# Changing a minibinder against dihydrofolate reductase

The target is dihydrofolate reductase from a Bacteroidales bacterium.

Target sequence: MIINNLAMIVAIAKNGAIGRKNELLWHIPEDLKYFKETTSGHPVIMGWNTWLSLPKKPLPNRTNIIISYENQCLEGCIVFNNIKDCLEYVKTQDTTCFIMGGASIYKQLIDYTNRLYITWIDEACYDADVFFPIEKIEEFSLVSTKNMYSEKTKLMLSFNIYER

Starting binder sequence: QDEDEEKKLKKKILKLFIKFYENGEDFPEELEEFLKEYGIDPYPFFKLFKRFKENELTREEFEEKIEQFFERALLLN

All structures and outcomes here are computer predictions, not measurements, and real binding may differ.

## Ala73Ser and Asn77Trp

Problem: In the starting design, the first baseline, Ala73 in helix 4 rests against the target's Pro55 and Lys56, and the terminal Asn77 touches the target's Pro60. What happens with Ala73Ser and Asn77Trp?

Solution: Computed binding goes down, so the baseline stays. Ser73 keeps the same partners, and Trp77 reaches both Lys56 and Pro60. The contacts do not explain the drop, though a hydroxyl beside proline or a bulky terminal ring could be costly.

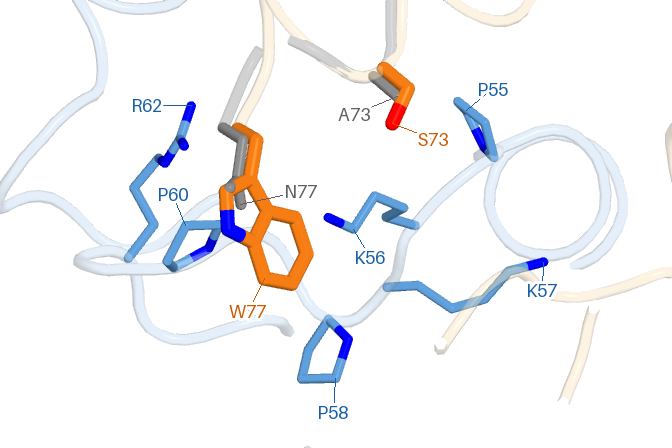
Ala73Ser and Asn77Trp near the target's Pro55, Lys56 and Pro60, with old side chains gray, new ones orange and target residues blue. Throughout, dashed lines are the polar contacts of just the one model drawn; the text follows the consensus of the predictions, so the two can differ.

## Leu76Met

Problem: The binder's Leu76, in helix 4, lies against the target's Leu32 and Phe35, and its backbone hydrogen-bonds to the target's Arg62. How does Leu76Met fare?

Solution: Computed binding holds steady, and leucine stays. Methionine keeps these contacts, although the binder's Glu71 leaves the target's Pro29. This hydrophobic patch seems to accept either nonpolar side chain.

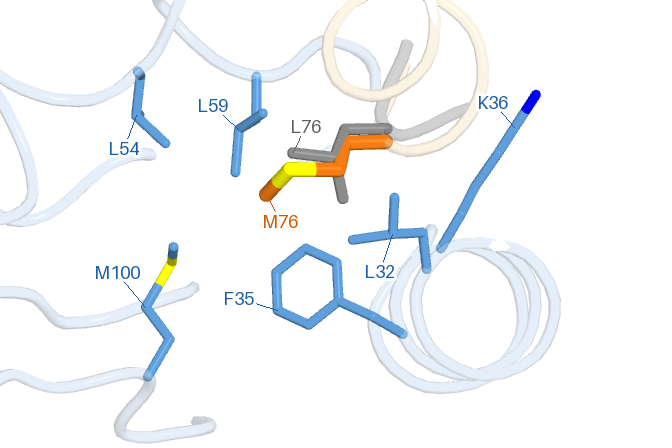
Leu76Met beside the target's Leu32, Phe35 and Leu59.

## Leu48Phe and Ala73Asn

Problem: The binder's Leu48, in helix 3, has no lasting target contact, while Ala73 meets the target's Pro55 and Lys56. What do Leu48Phe and Ala73Asn do?

Solution: Computed binding goes down, and both are dropped. The mutant cannot be placed reliably on the target, leaving its contacts unknown. A larger polar residue at 73 may fit poorly, or phenylalanine may disturb the binder's fold.

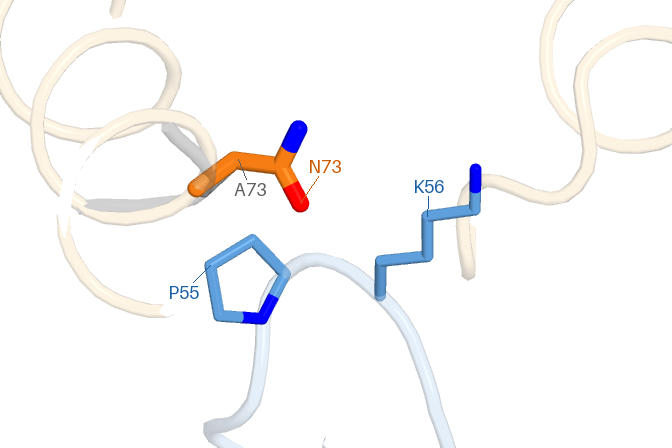
Ala73Asn with the target's Pro55 and Lys56.

## Ile40Leu

Problem: Ile40, in the binder's loop before helix 3, leans on the target's Lys56. Does Ile40Leu make a difference?

Solution: Computed binding goes up, and this mutant becomes the baseline. Leu40 only grazes the target's Pro55. Elsewhere, the binder's Pro44 gains Pro55 and its Leu76 gains the target's Leu59, while its Phe69 loses Pro55 and its Ala73 loses Lys56. Moving the side chain's branch away from the backbone may let the interface settle differently.

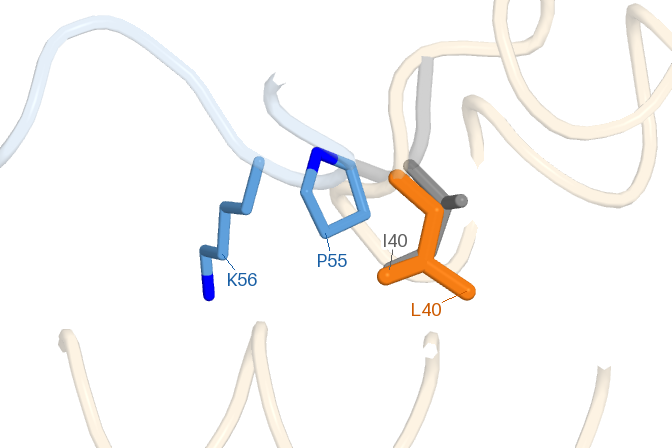
Ile40Leu next to the target's Pro55 and Lys56.

## Gly39Thr, Gln68Asn, Glu71Phe and Leu75Asp

Problem: The binder's loop residue Gly39 brushes the target's Lys56. In helix 4, Gln68 touches the target's His27, Glu71 engages its His27, Pro29 and Lys152, and Leu75 covers its Pro29, Leu32 and Lys33. What follows from Gly39Thr, Gln68Asn, Glu71Phe and Leu75Asp?

Solution: Computed binding goes down sharply, and the baseline stands. No trustworthy binding arrangement emerges. Phenylalanine cannot form Glu71's salt bridge to Lys152, and aspartate would bring charge to a largely nonpolar patch. Both are plausible causes, but neither is isolated.

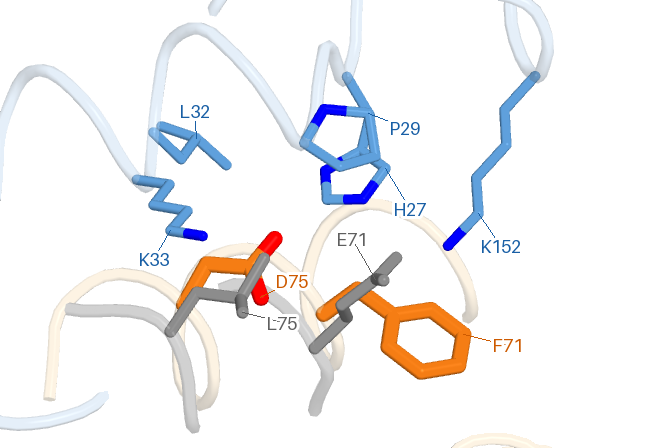
Glu71Phe and Leu75Asp with the target's His27, Pro29, Leu32, Lys33 and Lys152.

## Asp41Asn and Gln68Asn

Problem: The binder's loop residue Asp41 has a salt bridge to the target's Lys57 and a backbone hydrogen bond to its Pro55. The binder's Gln68 touches the target's His27. What comes of Asp41Asn with Gln68Asn?

Solution: Computed binding is about the same, so neither is kept. Asn41 gives up the salt bridge, but its amide, unlike a carboxylate, can donate hydrogen bonds, and it bonds to the backbone of the target's Leu52 and Leu54. The exchange may be roughly even. Asn68 still touches His27.

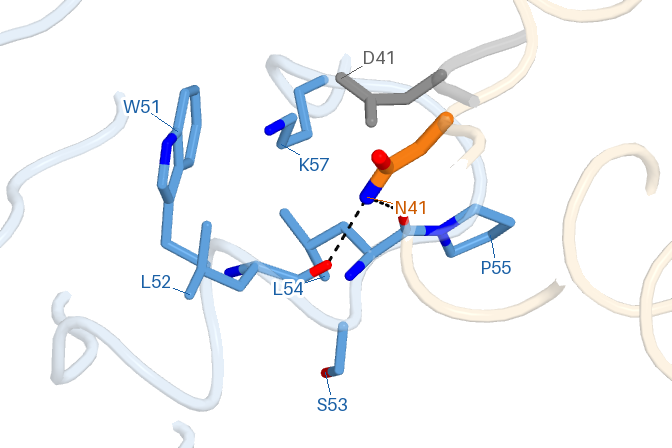
Asp41Asn beside the target's Leu52, Leu54, Pro55 and Lys57.

## Ile13Leu

Problem: Ile13, in the binder's helix 1, makes no steady target contact. Does Ile13Leu matter?

Solution: It leaves computed binding level and is not adopted. Leu13 also stays clear of the target, and the similar side chain probably preserves the fold.

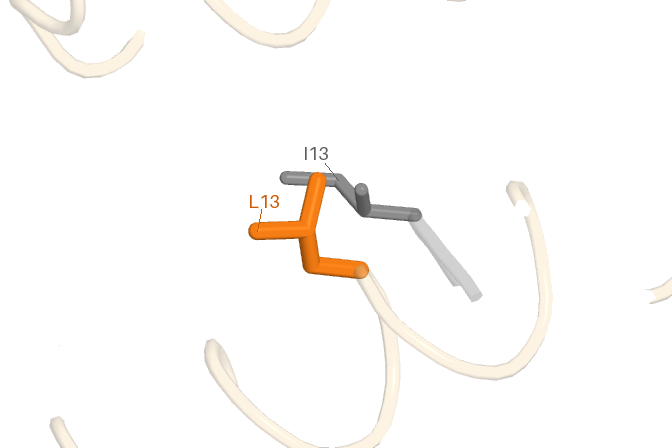
Ile13Leu, with no target residue near enough to draw.

## Phe45Leu and Asn77Gln

Problem: In the baseline, Phe45 in helix 3 touches the target's Pro55, and Asn77 lies against the target's Lys56 and Pro60. How do Phe45Leu and Asn77Gln fare?

Solution: Computed binding goes up, and both enter the baseline. Gln77 adds a hydrogen bond to Lys56 and a backbone hydrogen bond to the target's Arg62. Leu45 has no steady target contact, and the binder's Pro44 leaves Pro55 as its Phe69 returns there. Glutamine's longer reach may help anchor the chain's end, though either change could be responsible.

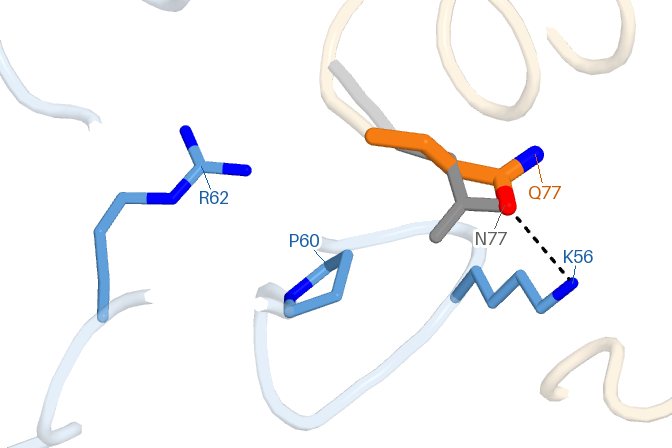
Asn77Gln among the target's Lys56, Pro60 and Arg62.

## Glu25Asp, Asp41Asn, Phe52Leu and Lys65Arg

Problem: The binder's Glu25, in a loop, and Phe52, in helix 3, lack steady target contacts. Its Asp41 pairs with the target's Lys57, and its Lys65, in helix 4, with the target's Glu23. What is the effect of Glu25Asp, Asp41Asn, Phe52Leu and Lys65Arg?

Solution: Computed binding goes up, and all four are carried forward. Asn41 again trades its salt bridge for hydrogen bonds to the backbone of the target's Leu52 and Leu54, and now also presses against its Pro55. Arg65 keeps the bridge to Glu23, while Asp25 and Leu52 of the binder stay off the target. The binder's Leu76 gains Pro55, and its Gln77 stops leaning on the target's Lys56. Since Asp41Asn brought no gain in the earlier pair, the benefit may depend on its new companions.

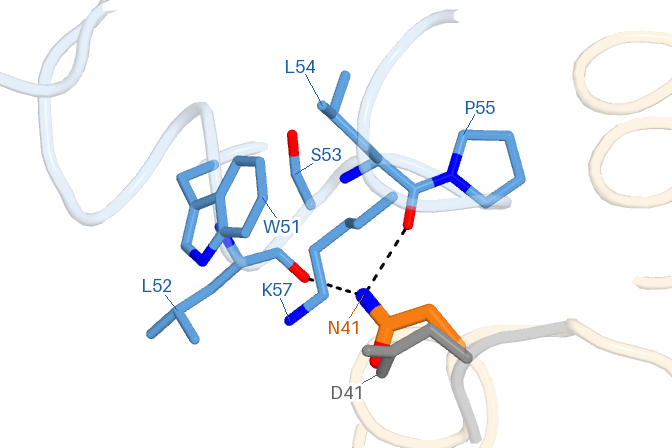
Asp41Asn with the target's Leu52, Leu54, Pro55 and Lys57.

## Glu71Arg

Problem: The binder's Glu71 hydrogen-bonds to the target's His27, touches its Pro29 and forms a salt bridge with its Lys152. What does Glu71Arg do?

Solution: Computed binding goes down a long way, so glutamate stays. Arg71 loses those contacts and puts a positive charge near Lys152, probably turning attraction into repulsion. The earlier mutant containing Glu71Phe also fits a need for this acidic group.

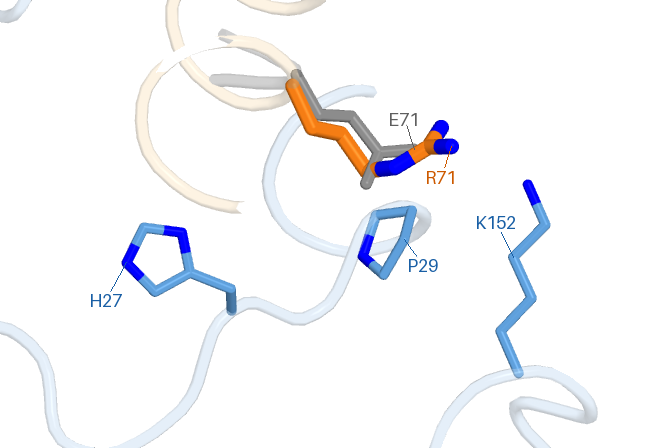
Glu71Arg near the target's His27, Pro29 and Lys152.

## Lys15Glu and Gln68Asn

Problem: The binder's Lys15, in helix 1, has no regular target partner, and its Gln68 touches the target's His27. What about Lys15Glu with Gln68Asn?

Solution: Computed binding hardly moves, and the baseline remains. Asn68 keeps His27, though the binder's Leu76 slips off the target's Pro55. Glu15 has no target partner either, which probably explains why this charge reversal is tolerated.

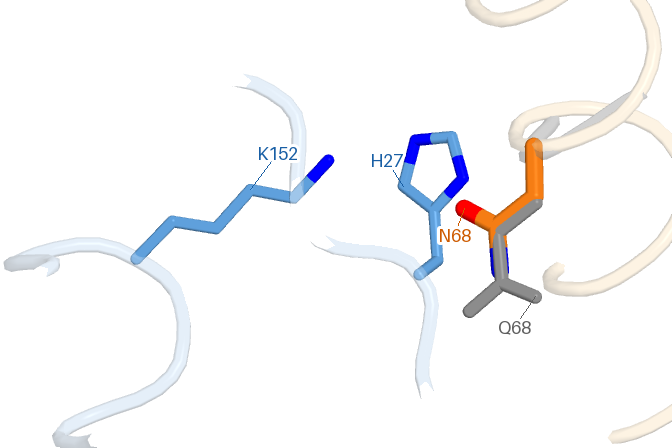
Gln68Asn with the target's His27 and Lys152.

## Gln68Asn

Problem: The binder's Gln68 rests on the target's His27. What does Gln68Asn do alone?

Solution: With computed binding essentially unchanged, glutamine is retained. The shorter amide still reaches His27, so this change is unlikely to have driven the steep fall in the mutant containing Leu75Asp.

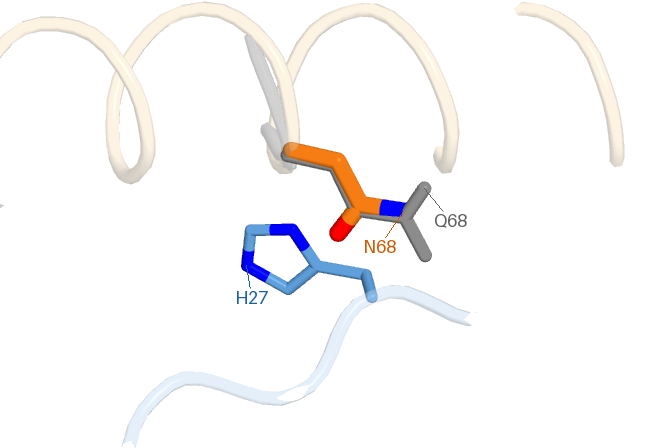
Gln68Asn beside the target's His27.

## Lys8Arg

Problem: Lys8, in the binder's helix 1, has no lasting target contact. How does Lys8Arg compare?

Solution: Computed binding stays level, as does the baseline. Arginine keeps the charge and likewise misses the target, so it presumably has little to alter.

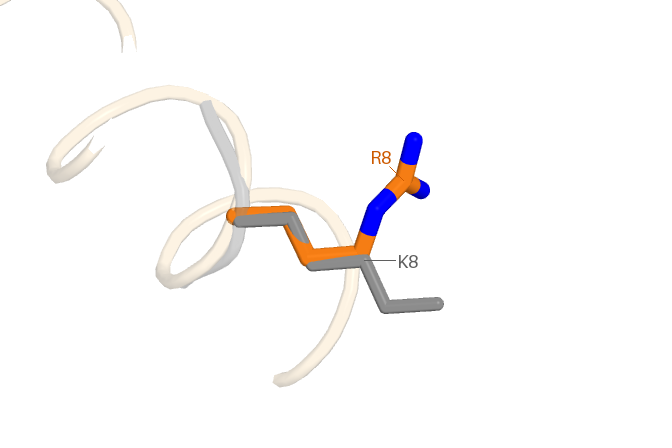
Lys8Arg, too far from the target for any of its residues to appear.

## Gln68Asn and Arg72Lys

Problem: In helix 4, Gln68 touches the target's His27, while Arg72 lies across the target's Leu32 and Pro55 and hydrogen-bonds to its Ser53 backbone. What happens with Gln68Asn and Arg72Lys?

Solution: Computed binding is much as before, and neither is adopted. Asn68 holds His27. Lys72 keeps Leu32 and Pro55 but loses the hydrogen bond, and the binder's Leu76 leaves Pro55. The long hydrocarbon stem shared by arginine and lysine may matter more than that bond.

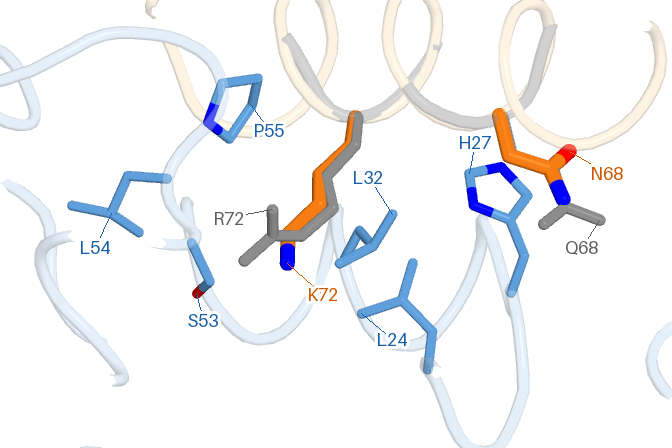
Arg72Lys and Gln68Asn with the target's His27, Leu32, Ser53 and Pro55.

## Glu61Gln and Gln68Asn

Problem: The binder's Glu61, in helix 4, has no steady target contact, and its Gln68 meets the target's His27. Do Glu61Gln and Gln68Asn shift anything?

Solution: There is no clear shift in computed binding, and the baseline is kept. Asn68 still meets His27, and Gln61 stays off the target, so the lost charge probably has no role at the interface.

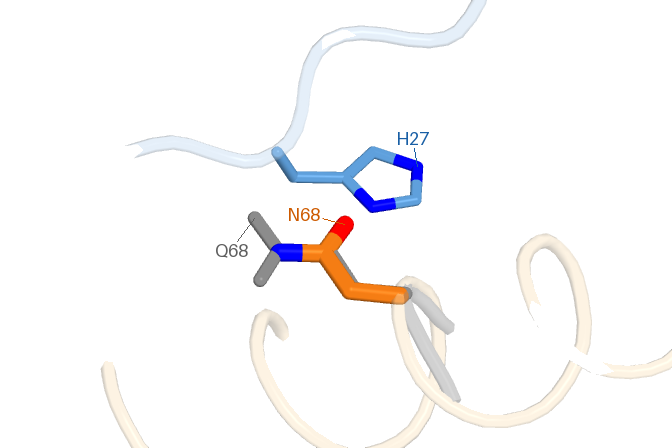
Gln68Asn against the target's His27.

## The resulting design

The best design carries Glu25Asp, Ile40Leu, Asp41Asn, Phe45Leu, Phe52Leu, Lys65Arg and Asn77Gln. Its computed binding is far above that of the start, and its interface is predicted with confidence.

Final binder sequence: QDEDEEKKLKKKILKLFIKFYENGDDFPEELEEFLKEYGLNPYPLFKLFKRLKENELTREEFEERIEQFFERALLLQ

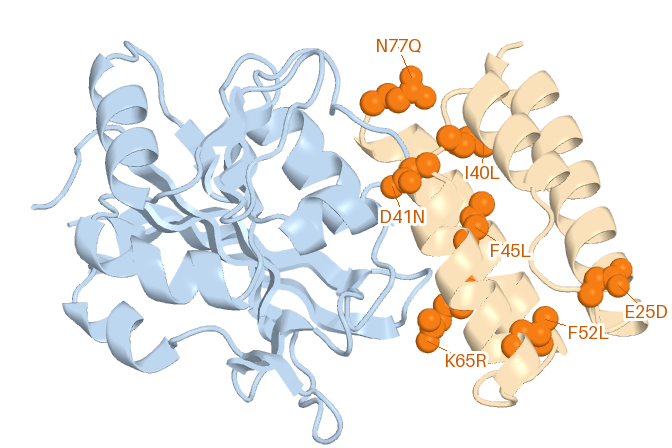
The whole final complex, with the target pale blue, the binder pale orange and side chains that differ from the start as orange spheres.

## What this target wants

The predictions favor an interface carried largely by the binder's helix 4. The clearest preference is for glutamate at 71, facing the target's His27 and Lys152. Leucine at 75 and leucine or methionine at 76 cover the nonpolar surface around the target's Leu32. Position 72 accepts either long basic side chain, and 68 accepts either amide. Positive residues at binder positions 51 and 65 pair with the target's Glu23.

Along the target's stretch from Leu52 to Arg62, the predictions favor leucine at binder position 40. The best design also uses Asn41 and Gln77 for hydrogen bonds, though their benefit appears only alongside other changes, and Tyr43, Pro44, Phe69 and Ala73 for close packing.

Above all, the predictions argue against a positive charge at binder position 71. On weaker evidence from combined changes, they also discourage phenylalanine there, charge at 75, larger polar residues at 73 and tryptophan at 77. The changes tried in helix 1 make little difference to computed binding.